# Interface mutations in a minibinder against chalcone–flavanone isomerase 2

The target is chalcone–flavanone isomerase 2, an enzyme of flavonoid biosynthesis from Lotus japonicus. The binding site combines nonpolar strand residues with neighbouring loops and polar helix residues.

Target sequence: MALPSVTALQVENVAFPPTLIKPPASANTLFLGGAGERGLHIQDKFVKFTAIGIYLQDTAVPSLAVKWKGKPVDELTESVQFFRDIVTGPFEKFMQVTMILPLTGQQYSEKVSENCVAIWKHLGIYTDEEGKAIDKFVSVFKDQTFPPGSSILFTVLPKGSLAISFSKDGSIPEVESAVIDNKLLSEAVLESMIGAHGVSPAAKQSLASRLSELFKHHAEV

Starting binder, 66 residues: SSEDEEDAREVLRQVYQLRRAARDLARDIKDPEEKRELLEFFLGQIRGNIENYIRKRREREEEEEQ

In silico complex, binder last:
């Protein structure tokens, strides 16, 4: 099956190419599923911190189409289960998080960790193993700094691993900086972006729109 | 050391970027309390950036004393 044909996306000043060849820890070429900004509301202002690009293995299309082909984009965008199926799907994901405003590794990793723990508590699946995975996650970021234009890169492998890589110049390195072998963390990082309380509504809308279009071209059940 | 000088320049660039973002976002805020909360948020981000530099410099100095 040919790689899905998708367009590049621009979020703020950050360009996301339509495909990535063998990102760190992956043997596959991935396609751009969607992109959007992440920010925080402070009173009436939405302060944008990062641009997020979400890449998927080509097998995501037939996998998701079984249940979601033919659904209107608005239904997909509003469906918690649609995004849950992306998060837990048996295909690779790669998330590029590019800084719009500077962050320290401590600032980033503590906020993501808080979000992951909140997800696990709502789902009733938090254990000591997840706590150990959080400690490793925070330690990977401890001495990092992220000026605008630098990137944090996540590779989510179906076997339950999260590979973490860093880029100072927008290039994608060949080798990951760390790997954390915890399935729930690998899922929670992506769910913190596009889940029910995900920090990037724009990325959710982008994924729904672009995957809906790809499902139309996916022939025969 | 030249590594410390490069780190200091990078921290100052990031502080400038945060200050500029704060100025631009606050420019059109008329409510003084809303403006204060936004500015205090950015001051916290700047403080974190500087504290990170100080920690890295301190760790480097400790290694040099060995």

All structures and outcomes here reflect computational prediction, not laboratory measurement. Each variant mutates the binder and is compared with the parent sequence, the best design up to that point.

## The loop around target Pro102

Gln14→Met, in helix 1, is expected to enhance affinity greatly. Methionine keeps glutamine's contacts with target Pro102 and Pro147 and adds Thr145, while binder Glu10 gains a salt bridge to target Lys168 and binder Asn49 reaches target Thr104. A flexible nonpolar chain probably suits the proline rings better than an amide does. The mutation is carried forward.

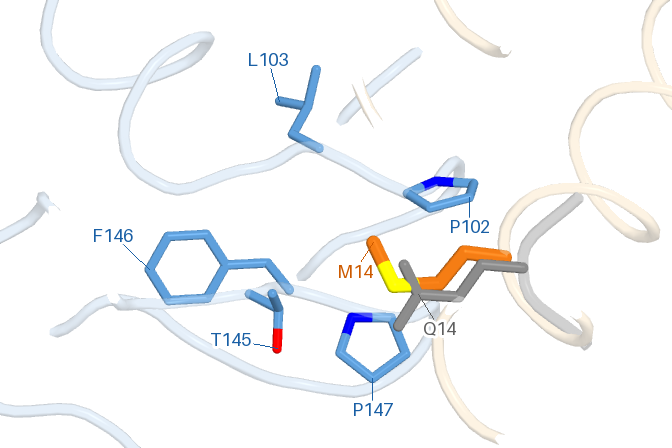
Gln14→Met, with the old side chain gray, the new one orange, and target residues including Pro102, Thr145 and Pro147 blue. The close-ups each come from a single predicted structure, whose polar contacts are dashed; the description keeps to bonds found in a majority of the models.

In helix 2, Gln45→Trp underperforms in silico. Glutamine only grazes the target, whereas tryptophan lies against target Phe49, Leu101 and Leu103 and hydrogen-bonds to the Pro102 backbone. However, binder Leu25, Phe42 and Asn49 lose contacts, suggesting that the bulky ring disturbs the surrounding fit. The parent sequence stands.

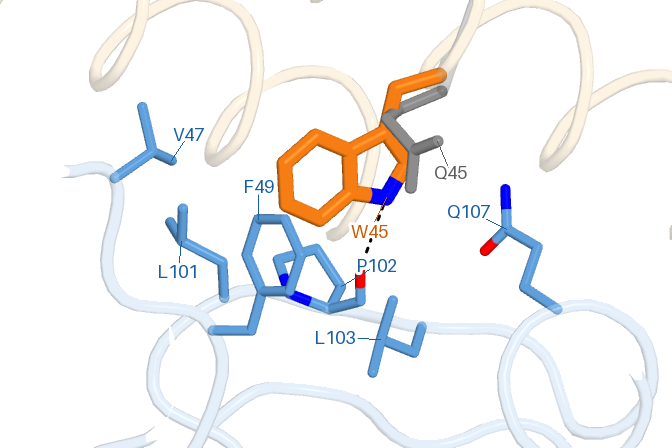
Gln45→Trp with target Phe49, Leu101, Pro102 and Leu103.

Gln45→Trp + Asn49→Val is predicted to be advantageous and becomes the parent sequence. Tryptophan meets target Leu103 and forms backbone hydrogen bonds with Pro102 and Gln107, while valine, also in helix 2, takes over the contact with target Thr104. Since tryptophan alone does worse, valine appears decisive, perhaps by complementing threonine's methyl group.

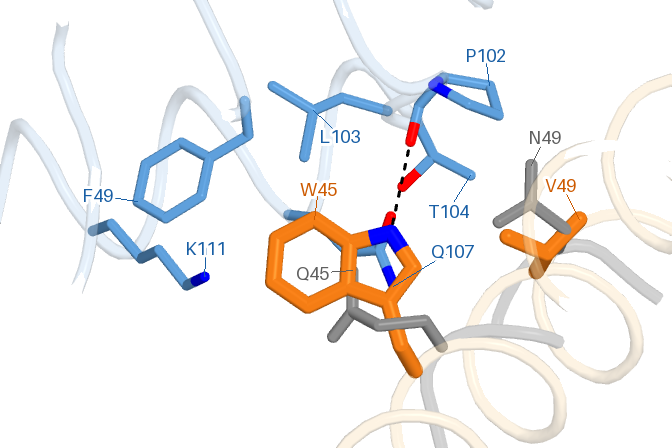
Gln45→Trp + Asn49→Val with target Pro102, Leu103, Thr104 and Gln107.

## The target strands and proline-bearing loops

Phe41→Ile, in helix 2, is predicted to be harmful and is dropped. Phenylalanine spans target Leu40 and Ile42, but isoleucine reaches only Ile42, and binder Ile29 and Phe42 also lose contacts. The smaller, branched side chain seems to cover this nonpolar surface less well.

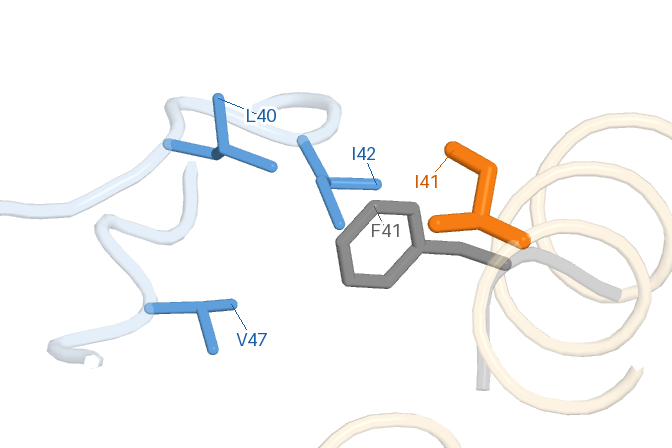
Phe41→Ile with target Leu40, Ile42 and Val47.

In helix 1, Glu10→Leu is predicted to be harmless, without a gain that would replace the parent sequence. A hydrogen bond to target Thr145 and the salt bridge to Lys168 give way to nonpolar contact with Pro147, so these polar interactions appear replaceable.

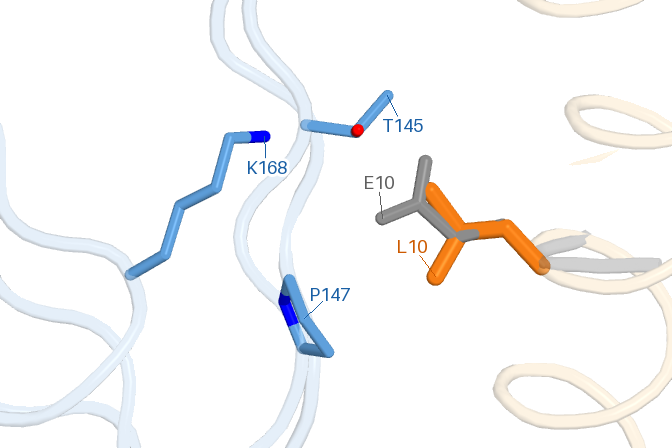
Glu10→Leu with target Thr145, Pro147 and Lys168.

Phe41→Met is expected to reduce affinity and is not kept. Methionine retains target Ile42 but trades Leu40 for Val47. Taken with the isoleucine result, this suggests that a broad, flat ring offers something hydrophobicity alone does not.

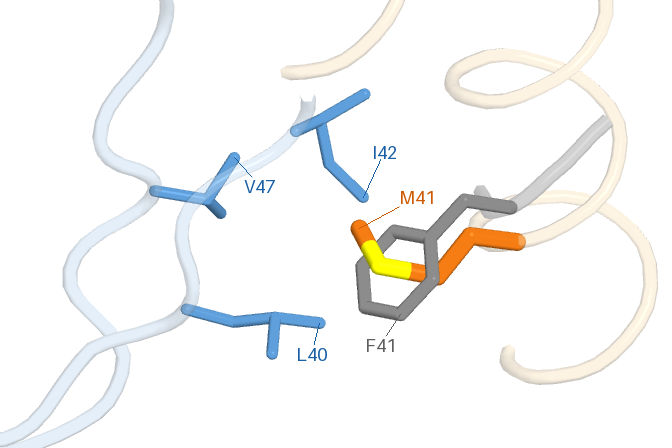
Phe41→Met beside target Leu40, Ile42 and Val47.

Met14→Thr is predicted to be severely damaging, so methionine stays. Methionine rests on target Pro102 and Thr145, but the threonine variant cannot be placed reliably on the target. Threonine may be too short and polar here, and its branching is less favorable in a helix.

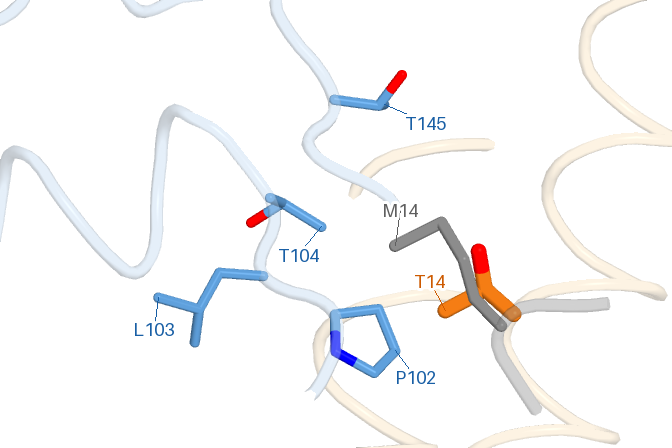
Met14→Thr with target Pro102, Leu103, Thr104 and Thr145.

Glu10→Gln roughly matches the parent sequence in silico and is not adopted. Glutamine preserves the hydrogen bond to target Thr145 but loses the salt bridge to Lys168, again suggesting that the charge contributes little.

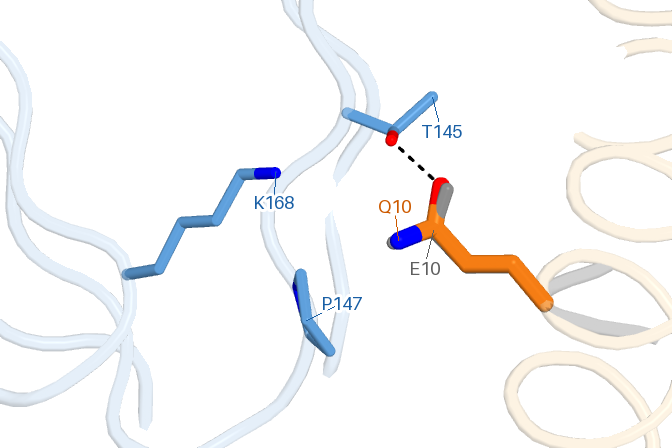
Glu10→Gln near target Thr145, Pro147 and Lys168.

## The surface around target Leu103 and Thr104

The reversion Trp45→Gln is predicted to be tolerated, and the parent sequence stands. The backbone hydrogen bond with target Gln107 survives, while the Pro102 bond and Leu103 contact disappear. Tryptophan thus seems dispensable, which supports crediting the earlier paired gain to binder Val49.

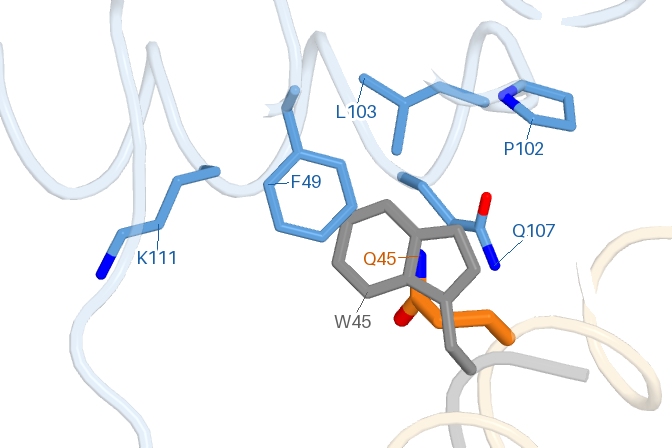
Trp45→Gln with target Pro102, Leu103 and Gln107.

Val49→Ile is expected to leave affinity about the same, and valine is retained. Both side chains sit against target Thr104, which apparently accepts either branched nonpolar residue.

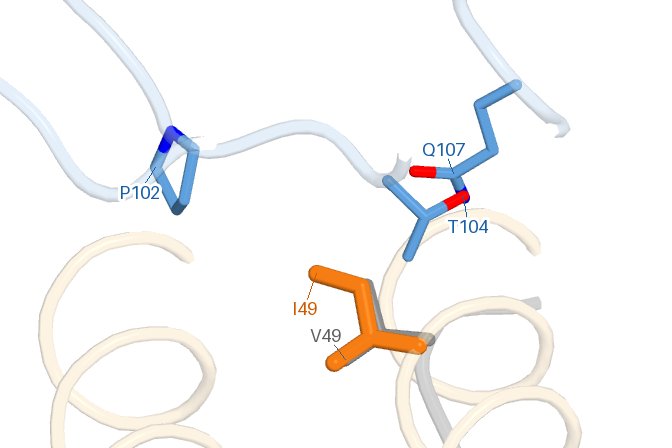
Val49→Ile with target Pro102, Thr104 and Gln107.

Trp45→Met performs much like the parent sequence in silico and is set aside. Methionine exchanges the contacts with target Pro102 and Leu103 for Phe49 and keeps the backbone bond with Gln107. Alongside binder Val49, this position seems to accept quite different side chains.

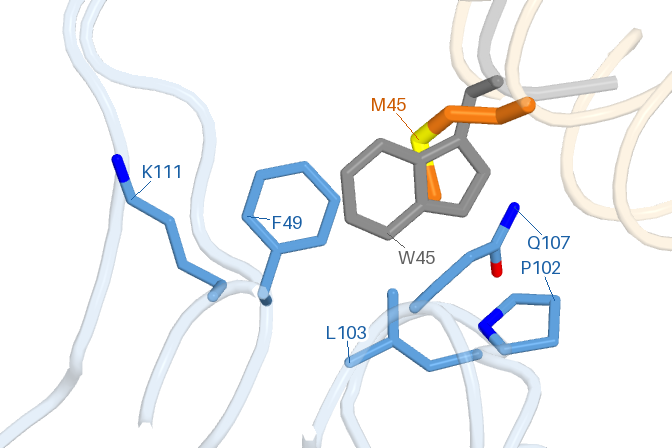
Trp45→Met with target Phe49, Leu103 and Gln107.

## Binder helix 1 and the edge around target Gln43

Met14→Tyr + Glu34→Tyr underperforms badly in silico and is discarded. In the parent sequence, methionine contacts target Pro102 and Thr145, and the helix 2 glutamate touches target Gln43 near the like-charged Asp44. The variant has no dependable modelled arrangement. The earlier sensitivity of binder position 14 makes it a suspect, but neither mutation is isolated.

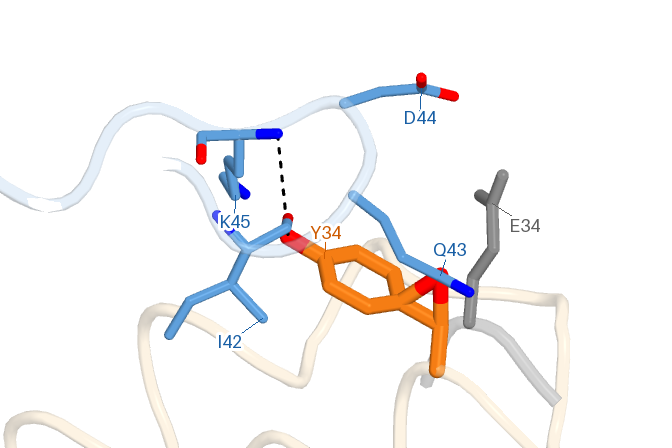
Glu34→Tyr with target Ile42, Gln43, Asp44 and Lys45.

In the binder's connecting loop, Asp28→Trp is predicted to be very harmful and is rejected. Either residue only brushes target Lys45, yet binder Ala21 and Phe42 lose target Leu101, and Phe42 also loses target Val47. Local contacts do not explain so large an effect; aspartate may help shape the loop that aligns the helices.

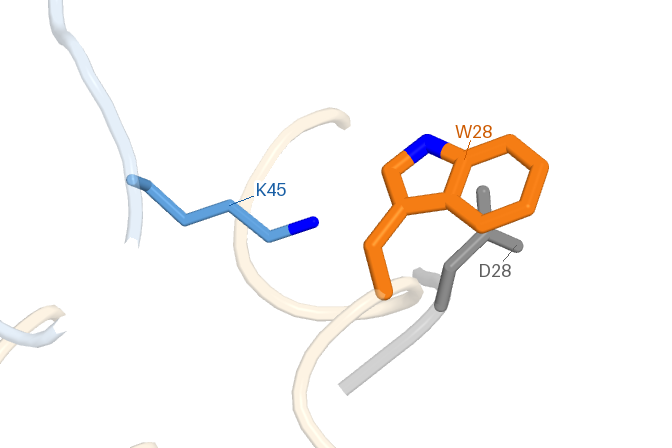
Asp28→Trp beside target Lys45.

Val11→Ala, in helix 1, outperforms the parent sequence in silico and is carried forward. Neither residue touches the target consistently, although binder Met14 gains contact with target Leu103. The benefit is presumably indirect, arising from alanine's smaller size or its stronger preference for helices.

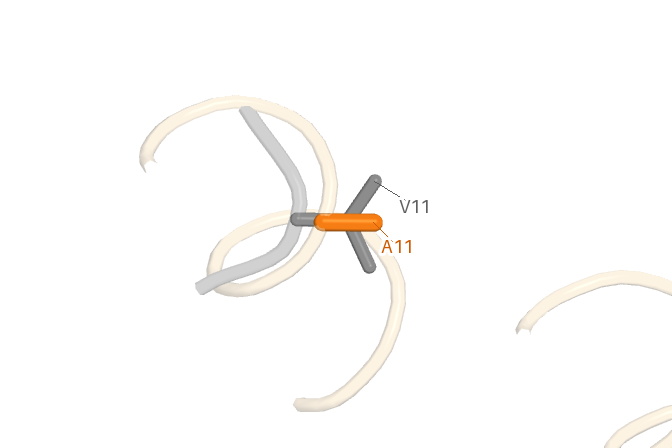
Val11→Ala, with no target residue near enough to be drawn.

Glu34→Lys is predicted to be harmless but no better, and is not kept. Lysine still touches target Gln43 and replaces the like-charge pairing with a salt bridge to Asp44. That gain may be offset as binder Phe41 and Phe42 lose target Leu40 and Leu101, respectively.

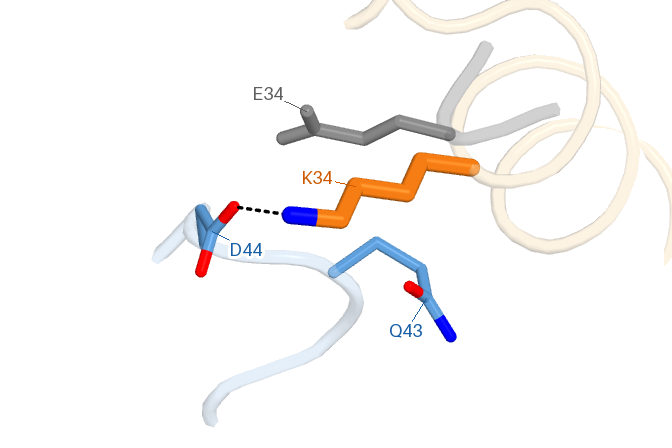
Glu34→Lys with target Gln43 and Asp44.

A turn further along helix 2, Glu37→Lys is expected to make little difference to affinity, so glutamate stays. Lysine remains against target Gln43 but gives up the hydrogen bond to it and the contact with Ile42. Neither interaction appears essential.

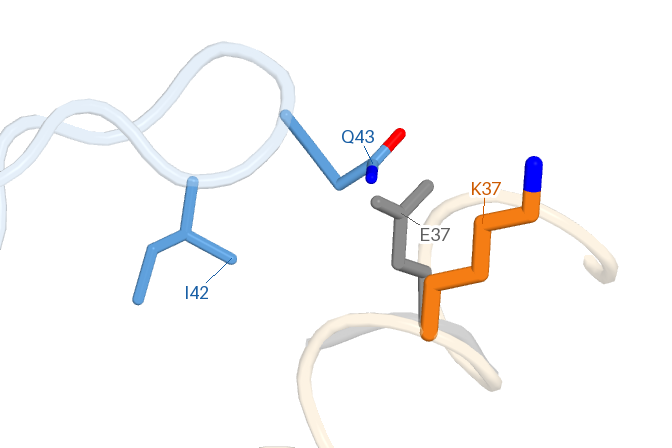
Glu37→Lys with target Ile42 and Gln43.

## Binder helix 2 and the region around target Asp143

Asn52→Asp, in helix 2, is predicted to be tolerated but is not adopted. Both residues lean on target Thr104, although binder Lys56 loses its hydrogen bond to the backbone of target Asp143. The similar shape of the two side chains may matter more than their charge.

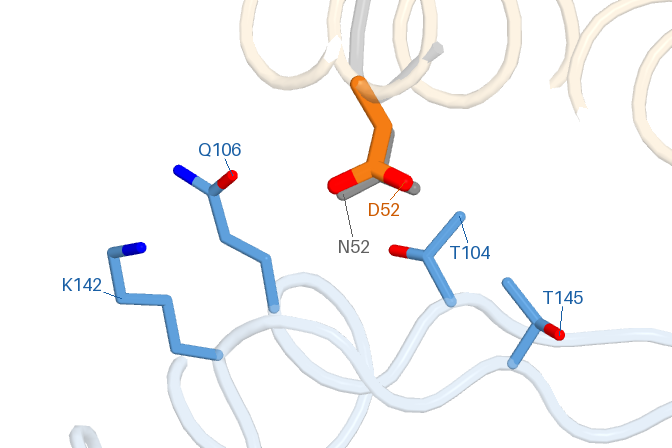
Asn52→Asp with target Thr104, Gln106, Lys142 and Thr145.

Phe41→Tyr + Arg55→Tyr is expected to reduce affinity and is dropped. Binder Tyr41 preserves the contacts with target Leu40, Ile42 and Phe49. Further along helix 2, Tyr55 forfeits arginine's salt bridge to target Asp143 and its hydrogen bond to the Lys142 backbone. That loss is a plausible cause, though a cost from the Tyr41 hydroxyl cannot be excluded.

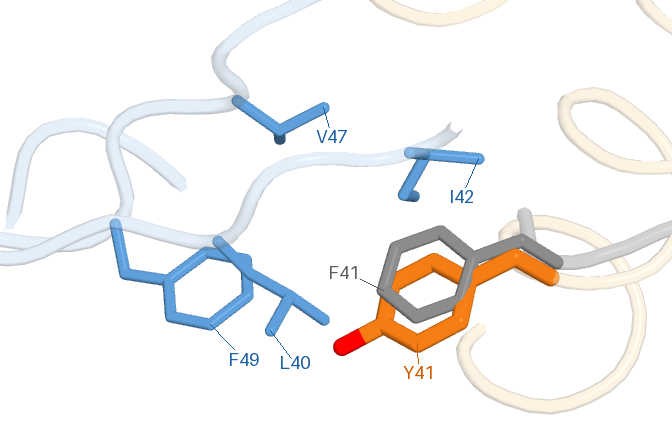
Phe41→Tyr with target Leu40, Ile42, Val47 and Phe49.

Glu10→Leu + Asn52→Asp comes out level in silico, leaving the parent sequence unchanged. Leucine touches target Thr145 without glutamate's hydrogen bond, aspartate stays on target Thr104, and binder Lys56 gains a hydrogen bond to target Thr145. The mutations appear as neutral together as apart.

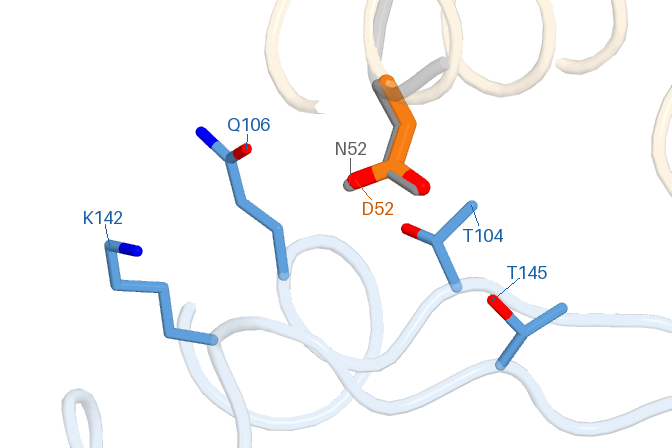
Asn52→Asp near target Thr104, Gln106, Lys142 and Thr145.

## The whole interface

The best design carries Val11→Ala + Gln14→Met + Gln45→Trp + Asn49→Val. It far outperforms the starting binder in silico, and its interface is modelled with confidence.

Final sequence: SSEDEEDAREALRMVYQLRRAARDLARDIKDPEEKRELLEFFLGWIRGVIENYIRKRREREEEEEQ

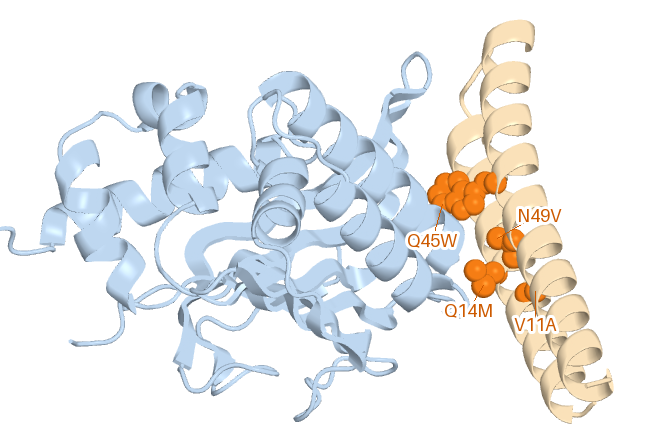
The final complex, with the target pale blue, the binder pale orange, and side chains that differ from the start as orange spheres.

The predictions favor a binder with well-fitted nonpolar side chains at three positions: methionine at 14 against target Pro102 and Leu103, phenylalanine at 41 across target Leu40, Ile42 and Phe49, and valine or isoleucine at 49, near target Thr104, although that contact does not persist in the final model. They also prefer alanine to valine at binder position 11 and, less certainly, support keeping Arg55 opposite target Asp143.

Binder positions 10, 34, 37 and 52 tolerate the substitutions tried, and position 45 accepts tryptophan, glutamine or methionine when Val49 is present. The predictions argue against threonine at 14, isoleucine or methionine at 41, tryptophan at loop position 28, Trp45 alongside Asn49, and both double-tyrosine combinations. Overall, they reward the fit of the nonpolar center more than added charge pairing at its edge.